Biochemist: A single arginine sits among the many acidic side chains of this site on Diphthamide biosynthesis protein 3, from Dikarya. The target sequence is: MPVSYYDEIELEDMSYDEEKDLFHYPCPCGDRFEITRSQLKDAEDVARCPSCSLIIRVVFDPIDFEDDDEPPRNTVDTSSNSVVAAAA

The starting design, a 91-residue minibinder, is: SLNPYYLHLLLGRAYAIYERYREQLRIYRRKGLLKPAKPTGREMYAIHRQIRRLAKAARGNYSPAQQRLLIRLERQMRENFERFLAIPKQY

In silico complex, binder last:
Amino acid sequence: MPVSYYDEIELEDMSYDEEKDLFHYPCPCGDRFEITRSQLKDAEDVARCPSCSLIIRVVFDPIDFEDDDEPPRNTVDTSSNSVVAAAA
Amino acid sequence: SLNPYYLHLLLGRAYAIYERYREQLRIYRRKGLLKPAKPTGREMYAIHRQIRRLAKAARGNYSPAQQRLLIRLERQMRENFERFLAIPKQY
């Protein structure tokens, strides 16, 4: 059966928790709906309350979580020295 | 001037197009076509957001200006989605 969303909330109206790397929004039960950055990168759009069964649909631009223009993926950011100069 | 059933149909079609866009975006992502899809994809989200905000503001009772805007936004959504679907023909 399709799930029934309590509400649809734009990601820009949610708050960000730096320690847990997640976005959250107040739940009517007194707790909060949560969705992680990792879930958003996987194109998940359901935020759940850990204390009750309510869920919301998160409206966001999936493109904001894509990395299709990244350089080669072999640890470029780890004080990497591109010492192996490109041949071209 | 438009009757309320037509405005409701326009809104529903715009939302349906956006859901089809989301499904197609996942396909492009898996096929490595996301980079060429970004400009049109960002426009899809922007148009959808405007439609959502317009619908909230109207609460089912669209002013003449809101009706004209909804018609324009629905057309932009359809036209932009056609451009979004055409991307693989270039690659």

How do they meet?

Structural biologist: Every structure and change in binding here is computed by a model, and none is measured. That arginine, the target's Arg57, pairs with Glu19 on the binder's first helix. The second helix offers arginines to the target's acids and lays Tyr45 across target residues 59 to 61.

Biochemist: What happens with E19S, R22N and Y45L?

Structural biologist: This candidate is predicted to bind worse than the start. It removes salt bridges from binder Glu19 and Arg22 to target Arg57 and Asp45, along with the ring covering target Val59, Phe60 and Asp61. No reliable placement emerges, and the three losses cannot be separated.

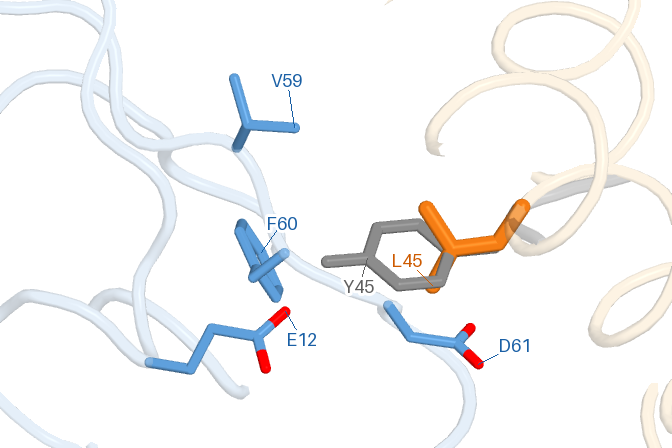
Y45L on the earlier pose, with the old side chain gray, the new one orange, and target Glu12, Val59, Phe60 and Asp61 blue. Only one of the repeated predictions is pictured each time, with dashes for its possible hydrogen bonds; the description keeps to bonds found in a majority of the models.

Biochemist: And E19Y, R49Q and R52Q?

Structural biologist: Predicted binding is weaker. Binder Arg49 pairs with target Glu10 and Glu12, and binder Arg52 with target Glu8 and Glu10. Glutamine can hydrogen bond but has no charge, so it probably serves this acidic patch poorly. The salt bridge from binder position 19 goes too, and the new geometry is uncertain.

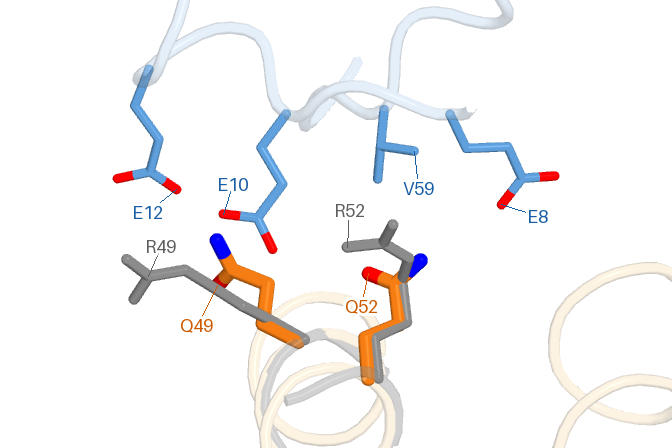
R52Q and R49Q on the earlier pose, with target Glu8, Glu10, Glu12 and Val59.

Biochemist: What about E19D with R52K?

Structural biologist: It scores below the start, with no dependable pose. Both charges survive, but aspartate has less reach toward target Arg57, and lysine lacks arginine's broad, flat end for meeting target Glu8, Glu10 and Val59. Shape may therefore matter alongside charge.

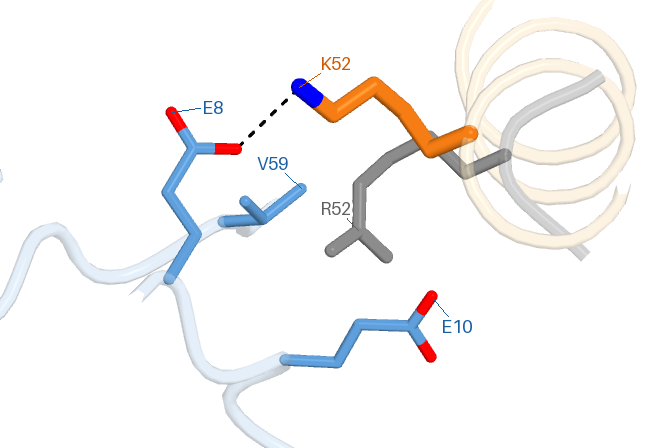
R52K beside target Glu8, Glu10 and Val59.

Biochemist: How do R29L, R42A and R49K fare?

Structural biologist: They weaken predicted binding. Binder Arg29 reaches target Glu66 and the Lys41 backbone, while binder Arg42 bridges target Asp61 and Asp64. Leucine and alanine cannot supply those polar bonds, a plausible cause, although lysine at binder position 49 may contribute and the complex is unresolved.

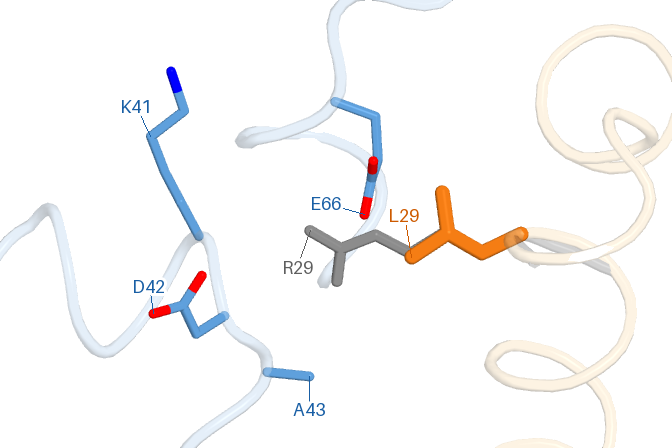
R29L on the earlier pose, with target Lys41, Asp42, Ala43 and Glu66.

Biochemist: What do R29K, L34D and R53A give?

Structural biologist: A candidate that scores below the start. Leu34, in a binder loop, rests against target Glu66, so aspartate there could bring like charges together. Alanine also removes binder Arg53's salt bridge to target Glu10. Without a trustworthy pose, I cannot tell whether lysine replaces binder Arg29 adequately.

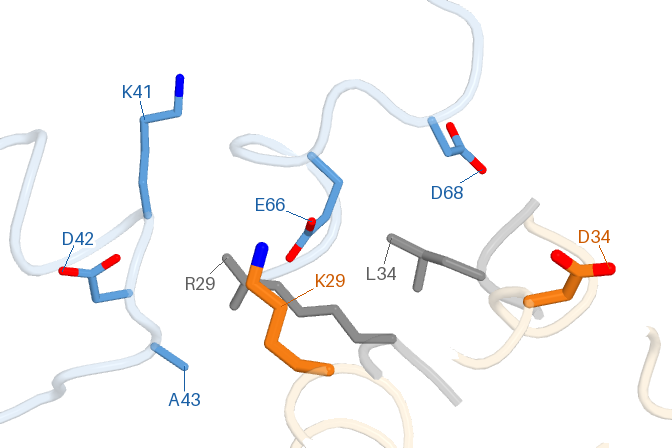
R29K and L34D on the earlier pose, with target Lys41, Asp42, Ala43, Glu66 and Asp68.

Biochemist: And Y21D alone?

Structural biologist: It is predicted to bind worse. Binder Tyr21 only grazes target Ile63, which hardly explains why the model can no longer place the binder. An added acid may be unwelcome near this acidic target, or the ring may support the binder's own fold.

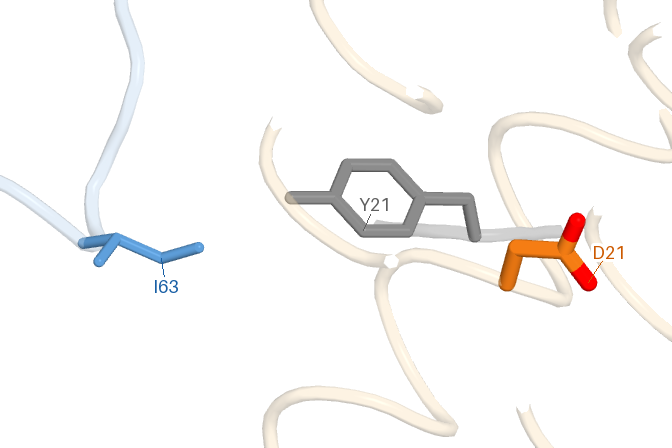
Y21D beside target Ile63.

Biochemist: What follows from L25V, R29Y and R52E?

Structural biologist: Weaker predicted binding, and no settled arrangement. Valine shortens the binder side chain lying against target Pro62, and tyrosine gives up the salt bridge to target Glu66. Glutamate at binder position 52 would face target Glu8 and Glu10, probably turning attraction into repulsion.

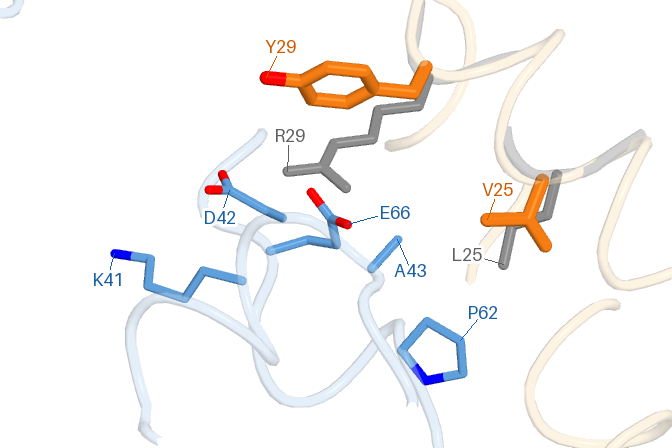
R29Y and L25V on the earlier pose, with target Lys41, Asp42, Ala43, Pro62 and Glu66.

Biochemist: How about R29F with R52Q?

Structural biologist: This scores below the start too. The binder gives up charged partners for target Glu66 at one end of the site and Glu8 and Glu10 at the other. The replacements apparently offer too little in return, though their contacts cannot be read reliably.

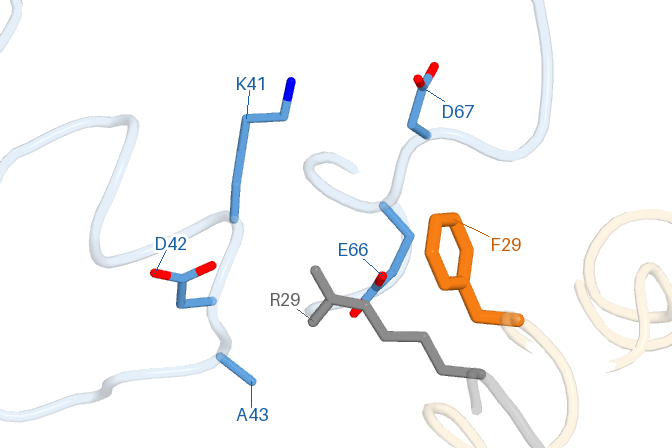
R29F with target Lys41, Asp42, Ala43, Glu66 and Asp67.

Biochemist: And E19W with R22D?

Structural biologist: Predicted binding is weaker, with the placement in doubt. Binder Arg22 pairs with target Asp45, which an aspartate would probably repel. Tryptophan meanwhile replaces the acidic partner of target Arg57 with a bulky ring. Either substitution could be responsible.

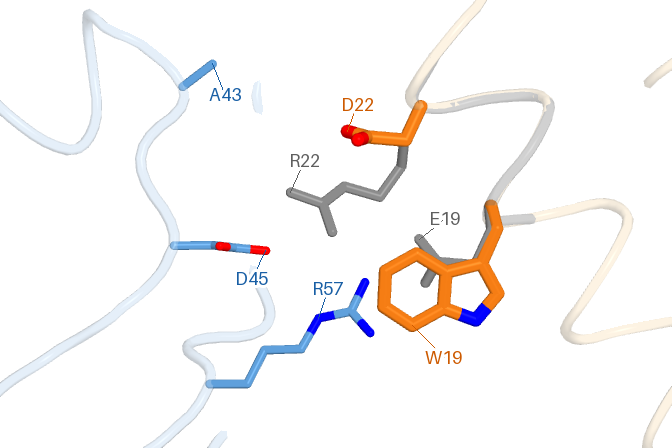
R22D and E19W on the earlier pose, with target Ala43, Asp45 and Arg57.

Biochemist: What does I27V do?

Structural biologist: It scores about level with the start, which remains the best design so far. Neither side chain at this first-helix position touches the target consistently. Binder Arg29 loses its hydrogen bond to the target's Lys41 backbone, suggesting that bond matters little.

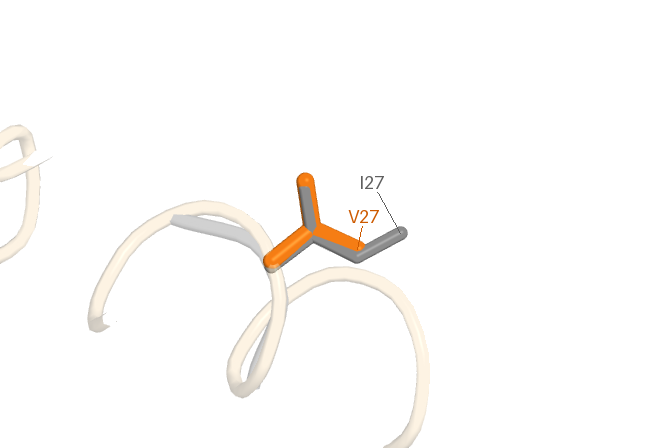
I27V, with the old binder laid onto the new pose and no target residue near enough to draw.

Biochemist: And R29S alone?

Structural biologist: It is predicted to bind far better and becomes the best design so far. Serine hydrogen bonds to target Glu66, replacing arginine's salt bridge and its bond to the target's Lys41 backbone. The backbones of binder Leu34 and Lys35 gain hydrogen bonds to target Asp69, and binder Leu25 now meets target Ile63, although binder Glu19 loses target Arg57. My inference is that a small polar residue lets the neighbouring loop settle against the target, which can outweigh a salt bridge.

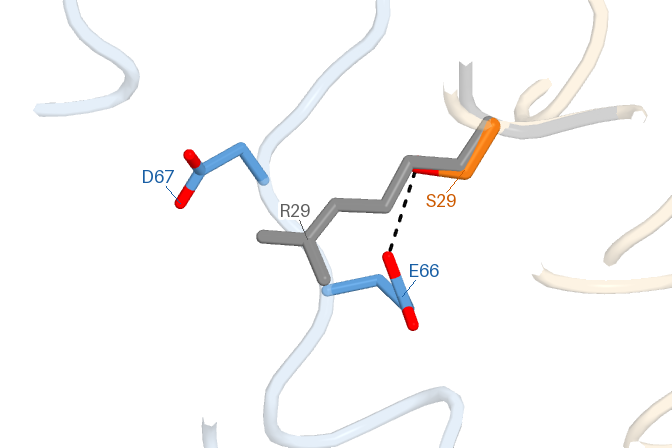
R29S with target Glu66 and Asp67, the old binder laid onto the new pose.

Biochemist: With Ser29 carried forward, what about L34Y and G41A?

Structural biologist: That candidate scores far below the best design so far. Both new side chains contact target Ile63, and the tyrosine also lies against target Glu66. The binder shifts, gaining some contacts elsewhere but losing the backbone bond from its Lys35 to target Asp69. Added bulk may disturb the fit, though the contacts alone do not explain so large a drop.

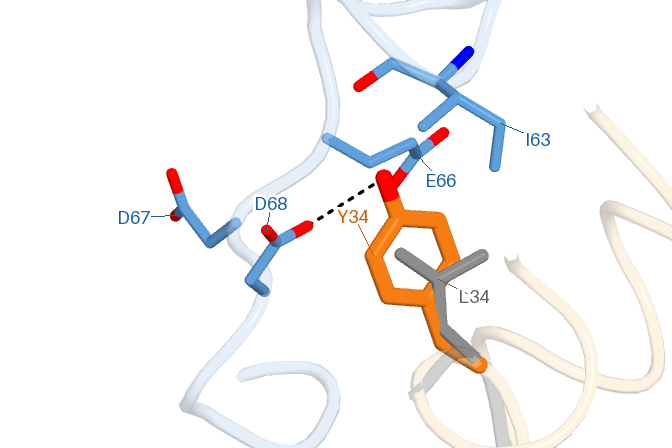
L34Y with target Ile63, Glu66, Asp67 and Asp68, the old binder laid onto the new pose.

Biochemist: How do G32S and K35N fare?

Structural biologist: Predicted binding is much weaker, and no clear pose remains. Binder Gly32 brushes target Asp69, to which binder Lys35 bonds through its backbone. Asparagine could keep a backbone bond, so I suspect the loss of glycine's flexibility or of positive charge near this acidic stretch.

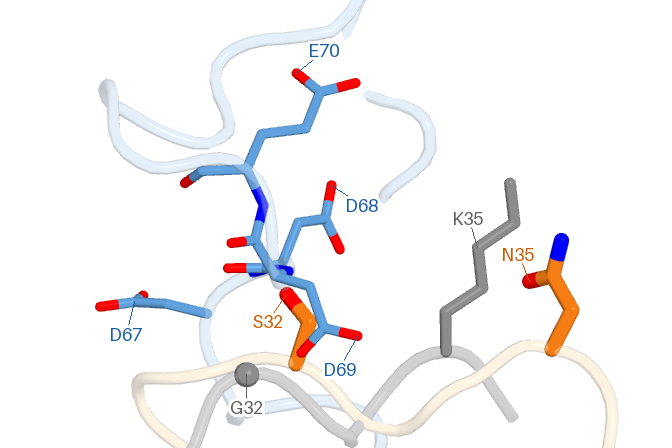
G32S and K35N on the earlier pose, with target Asp67, Asp68, Asp69 and Glu70.

Biochemist: What about R53K and K56P?

Structural biologist: The pair is predicted to bind far worse. Binder Arg53 pairs with target Glu10, while binder Lys56 reaches target Asp7 and the Glu8 backbone. Proline removes that charge and tends to break helices. It is the likelier culprit, but it is not isolated and the new interface is uncertain.

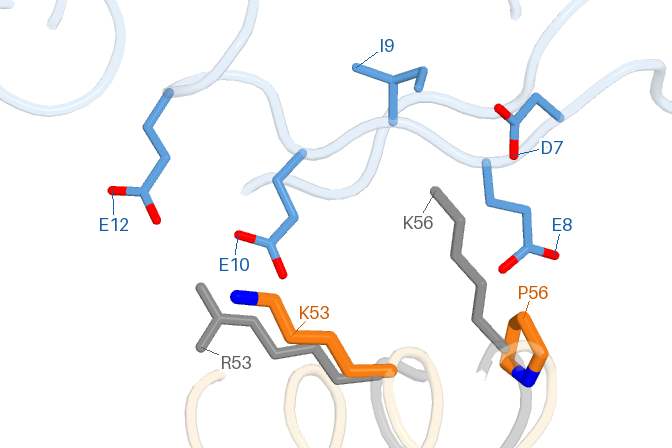
R53K and K56P on the earlier pose, with target Asp7, Glu8, Ile9, Glu10 and Glu12.

Biochemist: And S29R with G32A?

Structural biologist: It scores far below the best design so far, without a credible placement. Restoring arginine undoes the favorable serine and its hydrogen bond to target Glu66. Alanine may also restrict the binder's loop near target Asp69.

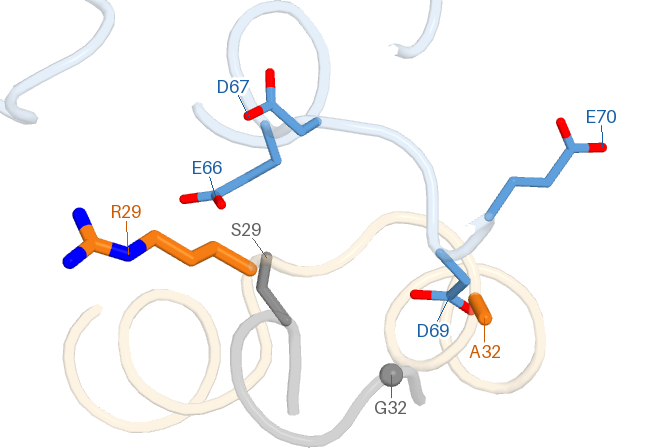
S29R and G32A on the earlier pose, with target Glu66, Asp67, Asp69 and Glu70.

Biochemist: What do E19F, R52F and P88L give?

Structural biologist: Stronger predicted binding, so all three join the best design so far. Binder Glu19 has no steady partner by now, whereas Phe19 lies against target Arg57. Binder Phe52 gives up a salt bridge to target Glu8 but spreads over target Glu8, Ile9, Glu10 and Val59, and removes a positive charge close to target Arg57. Leu88, on the binder's third helix, makes no lasting contact.

The pose shifts, with binder His48 bonding to target Arg57 and binder Lys38 to target Glu66, while binder Ser29 and Leu34 lose their hydrogen bonds. Flat, neutral rings plausibly suit these target strands, but no single substitution can take the credit.

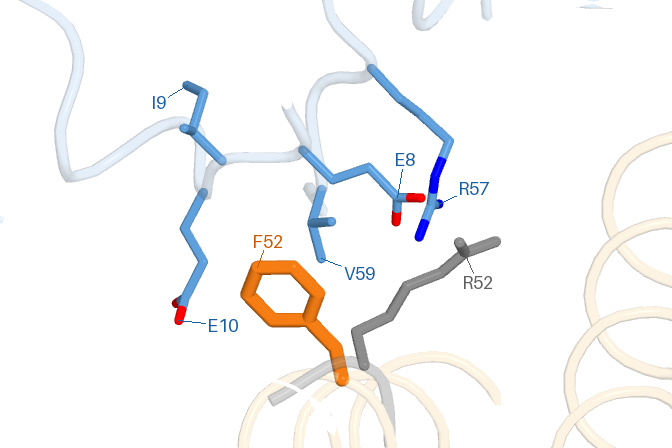
R52F with target Glu8, Ile9, Glu10, Arg57 and Val59.

Biochemist: From there, what about Y15D, L34E and R49A?

Structural biologist: This candidate is predicted to bind far worse and cannot be placed with confidence. Alanine removes binder Arg49's salt bridges to target Glu10 and Glu12, while the new acids would sit near target Glu8 and Glu66. All three make the binder more negative, which probably works against it here.

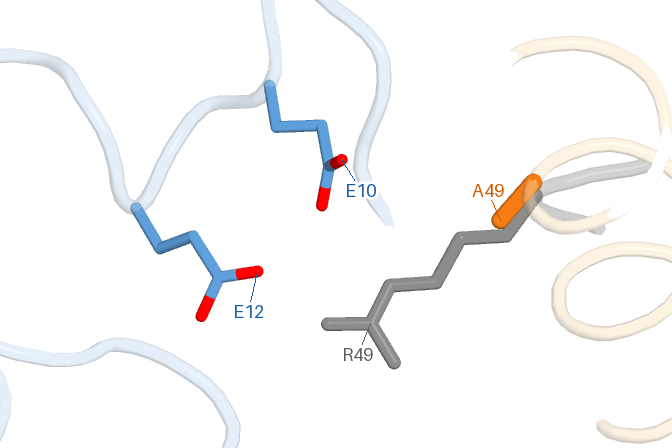
R49A on the earlier pose, with target Glu10 and Glu12.

Biochemist: And Y15R with T40I?

Structural biologist: It scores above the best design so far, and both substitutions are kept. Binder Tyr15 only skims target Glu8 and Arg57, whereas arginine forms a salt bridge with that glutamate despite the like charge nearby. Binder position 40 has no consistent contact before or after. Binder Leu33 gains contact with target Ile63 and a backbone bond to target Glu66. Binder Arg22 trades target Asp45 for the target's Phe60 backbone, and binder His48 loses its bond. The new salt bridge is an appealing explanation, but an indirect effect of isoleucine remains possible.

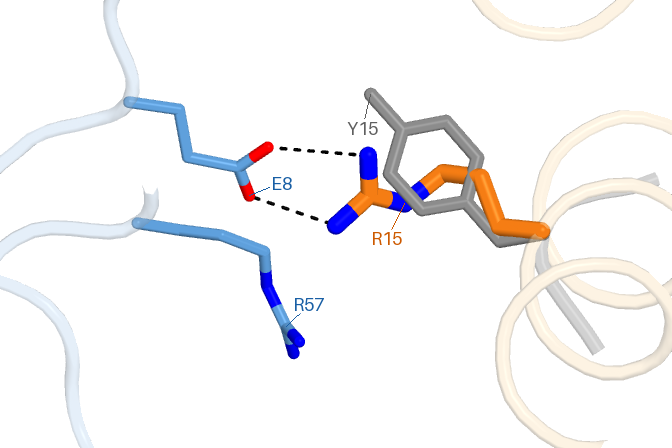
Y15R beside target Glu8 and Arg57.

Biochemist: Which design is best overall?

Structural biologist: That one, carrying Y15R, E19F, R29S, T40I, R52F and P88L. It is predicted to bind far better than the start, with a confidently modelled interface. Its sequence is: SLNPYYLHLLLGRARAIYFRYREQLRIYSRKGLLKPAKPIGREMYAIHRQIFRLAKAARGNYSPAQQRLLIRLERQMRENFERFLAILKQY

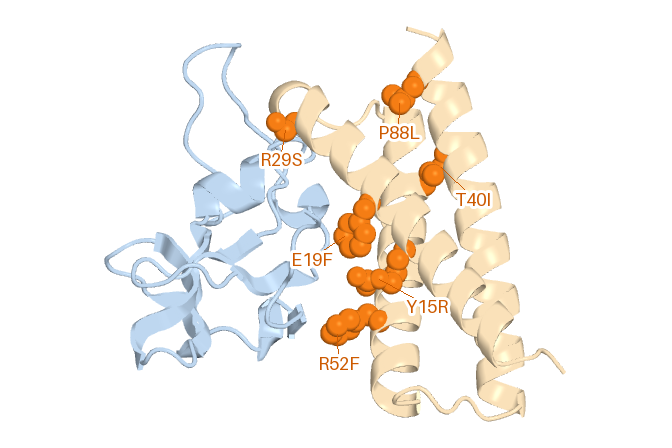
The final complex, target pale blue and binder pale orange, with side chains that differ from the start as orange spheres.

Biochemist: So what does this target want from a binder?

Structural biologist: The predictions favor positive charges around an aromatic centre. Binder Arg42 serves target Asp61 and Asp64, binder Arg49 and Arg53 serve target Glu10 and Glu12, and binder Arg15 reaches target Glu8. Rings at binder positions 19, 45 and 52 cover the surface around target Arg57 and Val59. Binder Arg22 bonds to the target's backbone, and binder Leu25 and Leu33 meet target Pro62 and Ile63. The clearest single preference is for small, polar serine at binder position 29, since most others rest on grouped substitutions.

The predictions disfavor acids facing the acidic patches, arginines removed with no compensating contact, proline in the second helix, and added bulk in or near the binder loop that follows position 29.